# Nanobody substitutions against a ribose-5-phosphate isomerase

Target sequence: MARRQYHVYVIKLDEGFALTRAAKEANPDMNADKECLYVGYSSKTPEARFEEHTAGRRSKKGFPLYSRKVRKWGLCLLPEMYEDYNPIKSRGEAIKLEKKLTRRFRRQGYTVWSN

Starting nanobody (VHH): QVQLVESGGGLVQPGGSLRLSCAASGSTFILLGSGWYRQAPGKQRELVAHINLIDDTNYADSVKGRFTISRDNAKNTVYLQMNSLKPEDTAVYYCNEKRLRYSSSGRVVGRPETSWGQGTQVTVSS

Modelled complex:
Amino acid sequence: MARRQYHVYVIKLDEGFALTRAAKEANPDMNADKECLYVGYSSKTPEARFEEHTAGRRSKKGFPLYSRKVRKWGLCLLPEMYEDYNPIKSRGEAIKLEKKLTRRFRRQGYTVWSN
Amino acid sequence: QVQLVESGGGLVQPGGSLRLSCAASGSTFILLGSGWYRQAPGKQRELVAHINLIDDTNYADSVKGRFTISRDNAKNTVYLQMNSLKPEDTAVYYCNEKRLRYSSSGRVVGRPETSWGQGTQVTVSS
């Protein structure tokens, strides 16, 4: 029985992200009327993970634990977009869900970044 | 309740200039960011310029070097200076703003609110 739990989360990004080349290349169907989003997963809670991003935390070995996109553009968590999926029992299921949500939001016209 | 009013649109010849204003009225808020969007007939609305809380600016490629977004916090107004105008800049221009909400205790609460203006027509024609 797995004891570790995983969480998906969605962060609202500042709309300036939509004007970057990275955003345009990843989101050919972006709609200016829709929000910019970051979709991620973590073994930590969404709140703890968001704090890691915004604080620019690094691992013991010095590797960034943050996304540069969230550190630069991140505004707030959007719990209504993800809270009902959590907790998730396996990392593999969390990764699948992260990708599924990313694709779904992109099809709906959101401008989405994910790892 | 916050109202956004765009002004400064009009008819101008190619190569000319216009300055759009987006004035906010209502309660005082912390402004997270503002954007200028445009929509030409039969086209999707597009973001053309964005300014964030710390005055970082971003522009669509089609307007870089010609348009400048700026902010005057004392007047609660965001501007779009449009120079070297071209017929393809013809559109209805909209501003929006994202703002934080405060509780009665002065704490930031909830997710940012977005407000849109009603739009101002810009026509570039000889």
């Amino acid at each position: 029985m797995a004891r570790r739990q995983y969480h998906v989360y969605v962060i609202k990004l500042d709309e300036g992200f939509a004007l970057t080349r990275a955003a345009k290349e990843a989101n050919p169907d972006m709609n200016a009327d829709k929000e910019c989003l970051y979709v991620g997963y973590s073994s930590k809670t969404p709140e703890a993970r968001f704090e890691e991003h915004t604080a620019g935390r690094r691992s013991k070995k010095g590797f960034p634990l943050y996304s540069r996109k969230v550190r630069k553009w991140g505004l707030c968590l959007l719990p209504e977009m993800y809270e009902d999926y959590n907790p998730i029992k396996s990392r593999g299921e969390a990764i699948k869900l992260e990708k599924k949500l990313t694709r779904r939001f992109r099809r709906q016209g959101y401008t989405v970044w994910s790892n | 309740q916050v109202q956004l009013v765009e002004s400064g649109g009009g008819l101008v010849q190619p190569g000319g200039s216009l300055r759009l204003s987006c004035a906010a009225s209502g309660s005082t808020f912390i402004l997270l960011g503002s954007g200028w969007y445009r929509q030409a007939p039969g086209k999707q609305r597009e973001l053309v310029a964005h300014i964030n809380l710390i005055d970082d600016t971003n522009y669509a490629d089609s307007v870089k070097g010609r348009f400048t977004i700026s902010r005057d916090n004392a007047k609660n107004t965001v501007y779009l200076q449009m120079n070297s105008l071209k017929p393809e800049d013809t559109a209805v221009y909209y501003c929006n703003e994202k703002r934080l909400r405060y509780s009665s205790s002065g704490r930031v609460v909830g997710r940012p609110e977005t407000s849109w203006g009603q739009g101002t027509q810009v026509t570039v024609s000889s």

The target was a ribose-5-phosphate isomerase, or possibly one domain of it, from an unclassified member of candidate division Zixibacteria. All structures and shifts in binding described here came from prediction, with nothing measured. Numbering is sequential along each chain and follows no antibody scheme. Residues belong to the binder unless marked "target".

In the starting model, H50 in CDR2 lay against target D14, E15 and G16, while framework residues R45 and D61 formed salt bridges. CDR3 reached target K12, E15, E35, C76 and E80. Each candidate was built on the baseline, the best design up to that point.

## CDR3 and the edge of CDR2

The first candidate combined Y59→W in CDR2 with R111→S in CDR3. Y59 had grazed target L19, and R111 had formed salt bridges with target E35 and E80. Predicted affinity fell sharply. The model could no longer place the nanobody reliably. Loss of the salt bridges was a plausible cause, though the two substitutions were not separated.

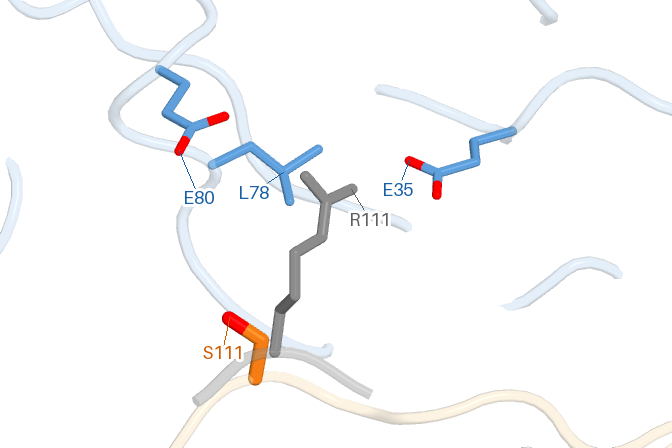
R111→S beside target E35, L78 and E80, with the old side chain gray, the new one orange and target residues blue. Here and below, any dashes link polar atoms that lie close in one sampled model; the discussion ignores those that don't recur across predictions.

L100→S and S105→G changed two CDR3 residues that had no lasting contact with the target. The pair was computed to be favorable and entered the baseline. Neither new residue made a lasting contact either, so the interface offered no explanation.

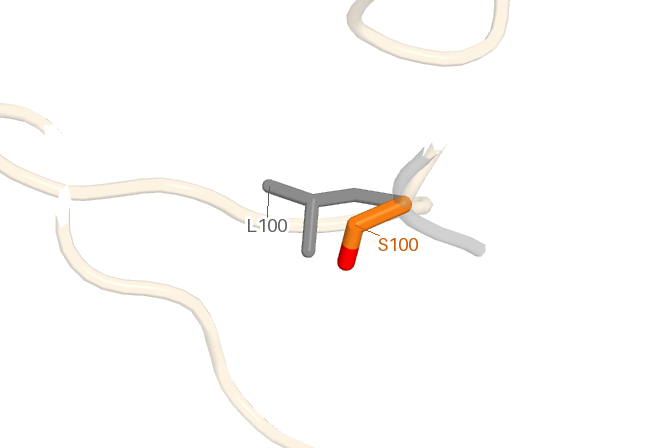
L100→S, with no target residue near enough to draw.

Y59→F removed the hydroxyl from the tyrosine that grazed target L19. It was predicted to be harmless but brought no gain, and was not kept. Phenylalanine made the same light contact, suggesting that the hydroxyl contributed little.

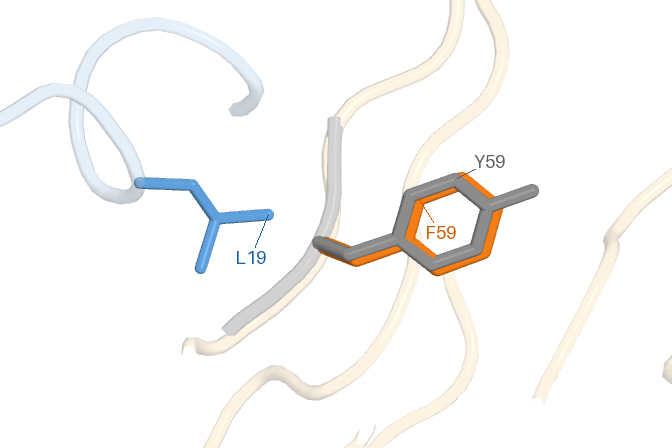
Y59→F beside target L19.

R111→M replaced the arginine that bridged target E35 and E80 and, in this baseline, rested on target L78. By the model, this candidate was far less likely to bind. Methionine settled on target C76 and the nanobody shifted. Among other changes, framework Y37 moved from target A32 to target E15, and R45 lost its salt bridge to target D33. A neutral side chain could not pair with the two glutamates, which had probably helped fix the binder's orientation.

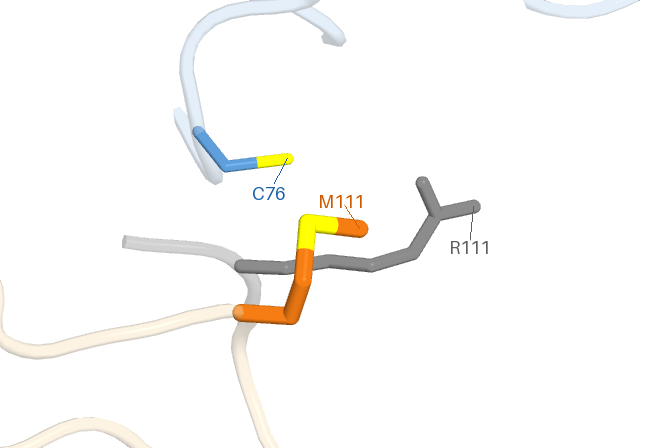
R111→M beside target C76, with the old binder laid onto the new pose.

## Around target E15 and L19

K98→T shortened a CDR3 residue that formed a salt bridge with target E15 but also pressed against the like charge of target K12. Predicted affinity rose, and T98 was carried forward. Threonine only brushed those two residues. Y37 gained a hydrogen bond to target E15, while framework L47 lost its contact there. Relieving the repulsion between lysines may have outweighed the lost salt bridge, especially as the glutamate found another partner.

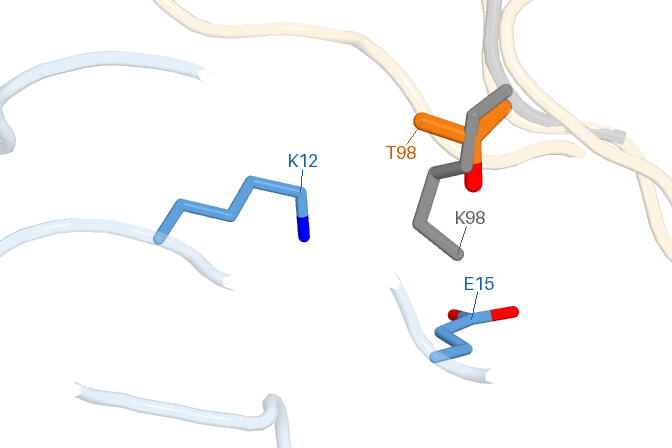
K98→T beside target K12 and E15.

In CDR2, N58→S trimmed a side chain that lay against target L19. Predicted affinity stayed about level, and the baseline retained N58. Serine kept the contact, so the amide appeared dispensable.

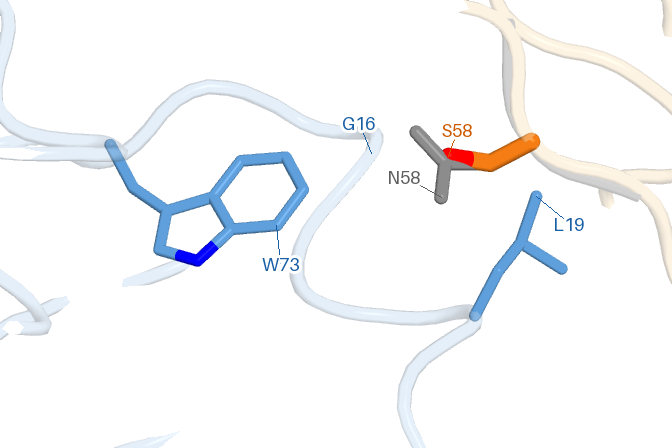
N58→S beside target G16, L19 and W73.

N96→D put a negative charge on a CDR3 residue that lightly touched target E15. The substitution was computed to be unfavorable. D96 had no persistent target contact, and V108 came away from target C76. An acid probably sat poorly so near the target glutamate.

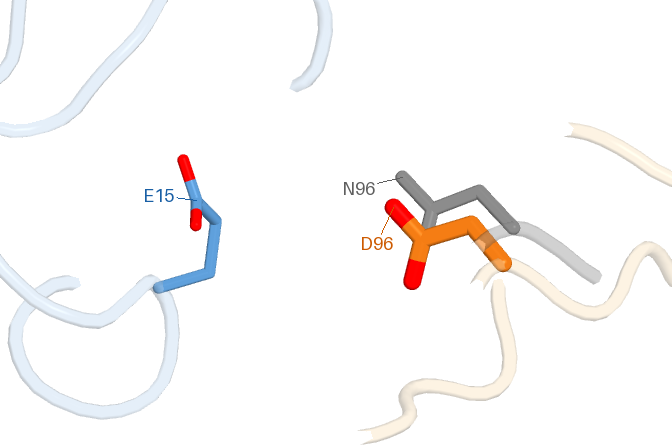
N96→D beside target E15.

T114→A altered another CDR3 residue with only a glancing contact to target E15. It was predicted to be very harmful. Alanine made no lasting contact, and both the Y37 hydrogen bond to target E15 and a salt bridge from R107 to target E51 disappeared. Threonine's branched side chain may have supported the shape of CDR3, and through it contacts elsewhere.

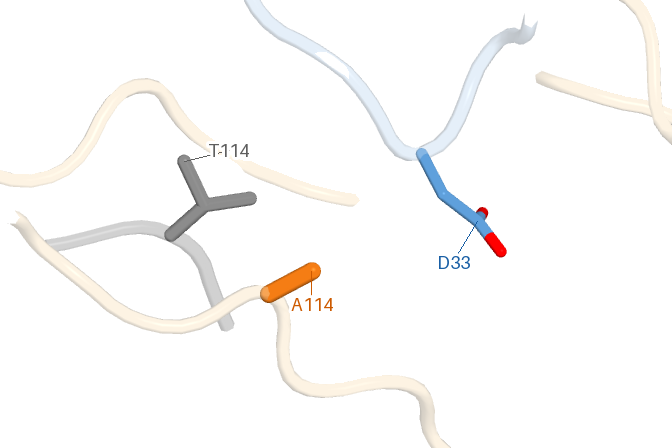
T114→A beside target D33, with the old binder laid onto the new pose.

## Along CDR3

One candidate combined N58→S, Y59→W, V108→I and R111→K. N58 and, faintly, Y59 had touched target L19, and V108 had rested on target C76. R111 had engaged target E35, L78 and E80. The model rated the combination less likely to bind.

S58 and W59 preserved the old contacts, but I108 merely skimmed target L75, and K111 paired with target E80 alone. N96 gained a hydrogen bond to target E15, while P112 left target K12. Lysine's compact charged tip may have been unable to span two acids as arginine's broad guanidinium did, although the loss could not be assigned to one substitution.

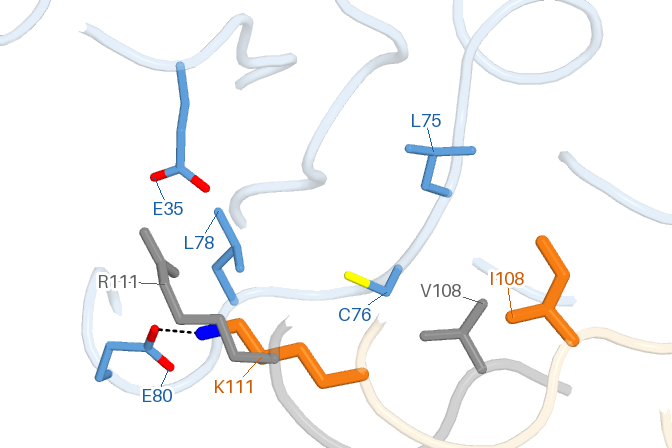
R111→K and V108→I beside target E35, L75, C76, L78 and E80.

T98→G removed the side chain that brushed target K12 and E15. Predicted affinity dropped steeply. Glycine still grazed target E15, but the nanobody moved. R107 lost target E51 and R111 lost target L78 and its salt bridge to target E80, while L32 met target L75 and W116 met target D33. Removing the original lysine's charge was evidently not enough at this position, and glycine may have left CDR3 too flexible.

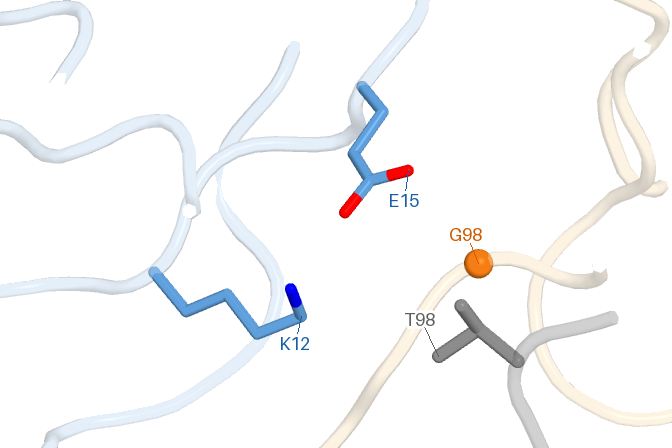
T98→G beside target K12 and E15.

R111→L and T114→V were made together. The arginine had held target E35, L78 and E80, and the threonine had just reached target E15. This pair was computed to be unfavorable. L111 only grazed target L78, and V114 had no stable partner. N96 gained a hydrogen bond to target E15, and H50 lost its packing against target D14. The missing salt bridges were again a likely cost, though the contacts did not explain why the fall was milder than with R111→M.

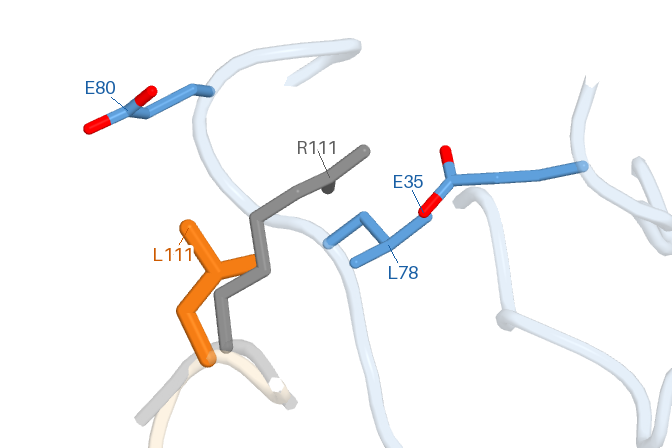
R111→L beside target E35, L78 and E80.

## CDR2 and its surroundings

The next candidate carried D55→G, D56→E and N58→Y in CDR2, with V109→I in CDR3. Of the old residues, only N58 had a steady contact, with target L19. The set was predicted to be helpful, and all four joined the baseline.

E56 formed a salt bridge with target K72. Y58 lay against target L19 and W73 and hydrogen-bonded to target K72, whereas G55 and I109 made no lasting contacts. The longer acid and the aromatic ring plausibly reached surface that the shorter residues had missed, but neither was tested alone.

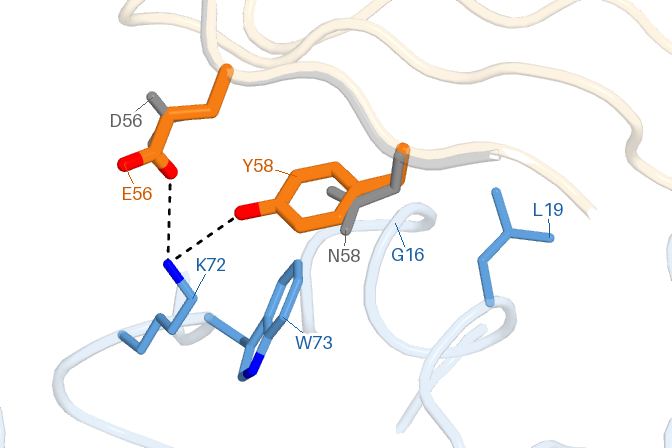
N58→Y and D56→E beside target G16, L19, K72 and W73.

N52→K, Y59→G, N96→D and V108→T followed as a group. N52 had grazed target D14 and Y59 target L19. V108 had sat on target C76, and N96 by now had no regular partner. A large fall in predicted affinity resulted.

K52 touched target W73 and hydrogen-bonded to the backbone of target K72, T108 bonded to the backbone of target L75, and G59 still grazed target L19. D96, however, lay close to the like charge of target E15. Repulsion there fitted the earlier N96→D result, though the other substitutions could have added to the cost.

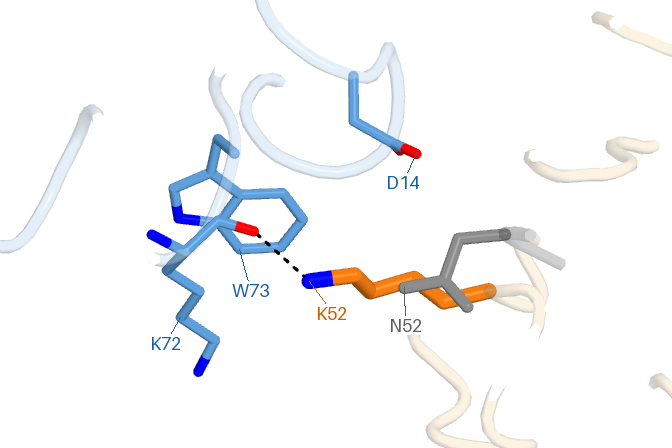
N52→K beside target D14, K72 and W73.

Y58→R was paired with T98→S. The tyrosine had contacted target L19, K72 and W73, and the threonine had brushed target K12 and E15. By the model, binding became less likely. R58 lay along target L19, T20 and W73 but brought a positive charge near target K72, and S98 had no persistent contact. The repulsion, the loss of threonine's branching, or both could have been responsible.

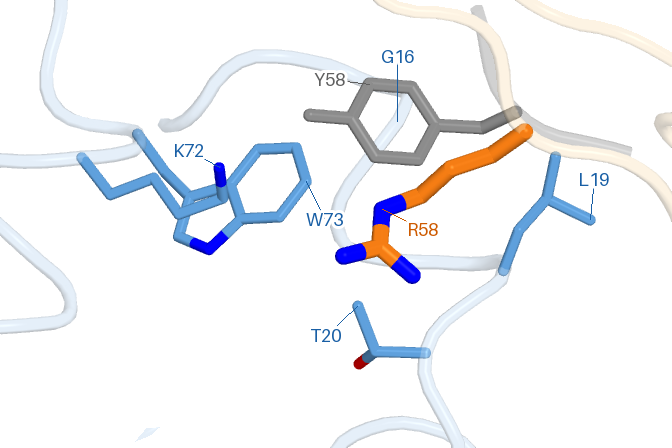
Y58→R beside target G16, L19, T20, K72 and W73.

Y58→H replaced the same tyrosine, together with L32→M in CDR1, where leucine had lightly touched target D14 and L75. The combination was predicted to be harmful. M32 kept those faint contacts, and H58 stayed against target L19 and W73 but lacked the hydrogen bond to target K72. Histidine's shorter reach was a reasonable explanation, although an effect of methionine was not excluded.

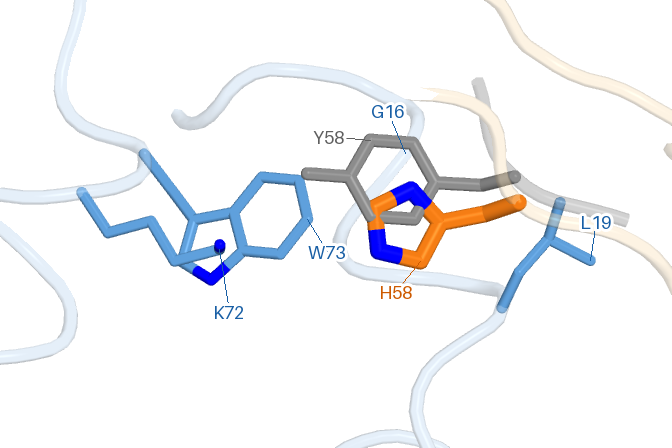
Y58→H beside target G16, L19, K72 and W73.

## The whole interface

The best design carried D55→G, D56→E, N58→Y, K98→T, L100→S, S105→G and V109→I. By the model, it was far more likely to bind than the starting nanobody, and its interface was predicted with confidence.

Final sequence: QVQLVESGGGLVQPGGSLRLSCAASGSTFILLGSGWYRQAPGKQRELVAHINLIGETYYADSVKGRFTISRDNAKNTVYLQMNSLKPEDTAVYYCNETRSRYSSGGRVIGRPETSWGQGTQVTVSS

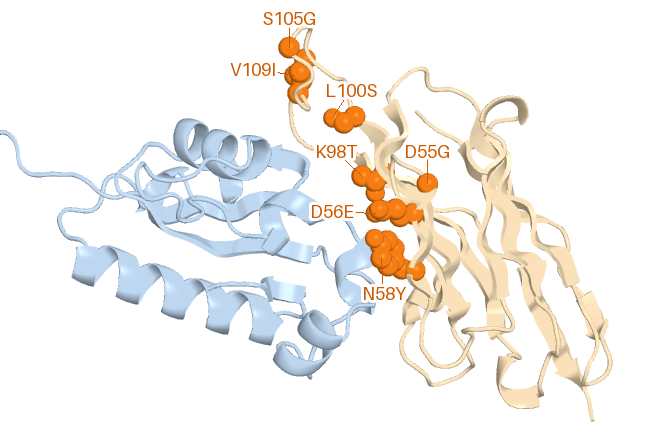
The final complex, with the target pale blue, the binder pale orange and side chains that differ from the start as orange spheres.

The predictions favored a binder that matched the target's scattered charges and covered its exposed nonpolar residues. The clearest preference was arginine at 111, spanning target E35 and E80, since every candidate that replaced it lost predicted affinity. In CDR2, the favored combination included glutamate at 56 facing target K72 and tyrosine at 58, with its ring over target L19 and W73.

Other modelled contacts were never tested by substitution. These included H50 with target D14 through G16, R45 with target D33, D61 with target K24, and R107 with target E51. Y37 covered target A32, L47 target L19, and P112 target K12 and C76.

Near the base of CDR3, the predictions favored threonine at 98 and 114 despite their sparse contacts. They argued against lysine or glycine at 98, alanine at 114 and an acid at 96 near target E15. Less certainly, they also disfavored a positive charge at 58 beside target K72.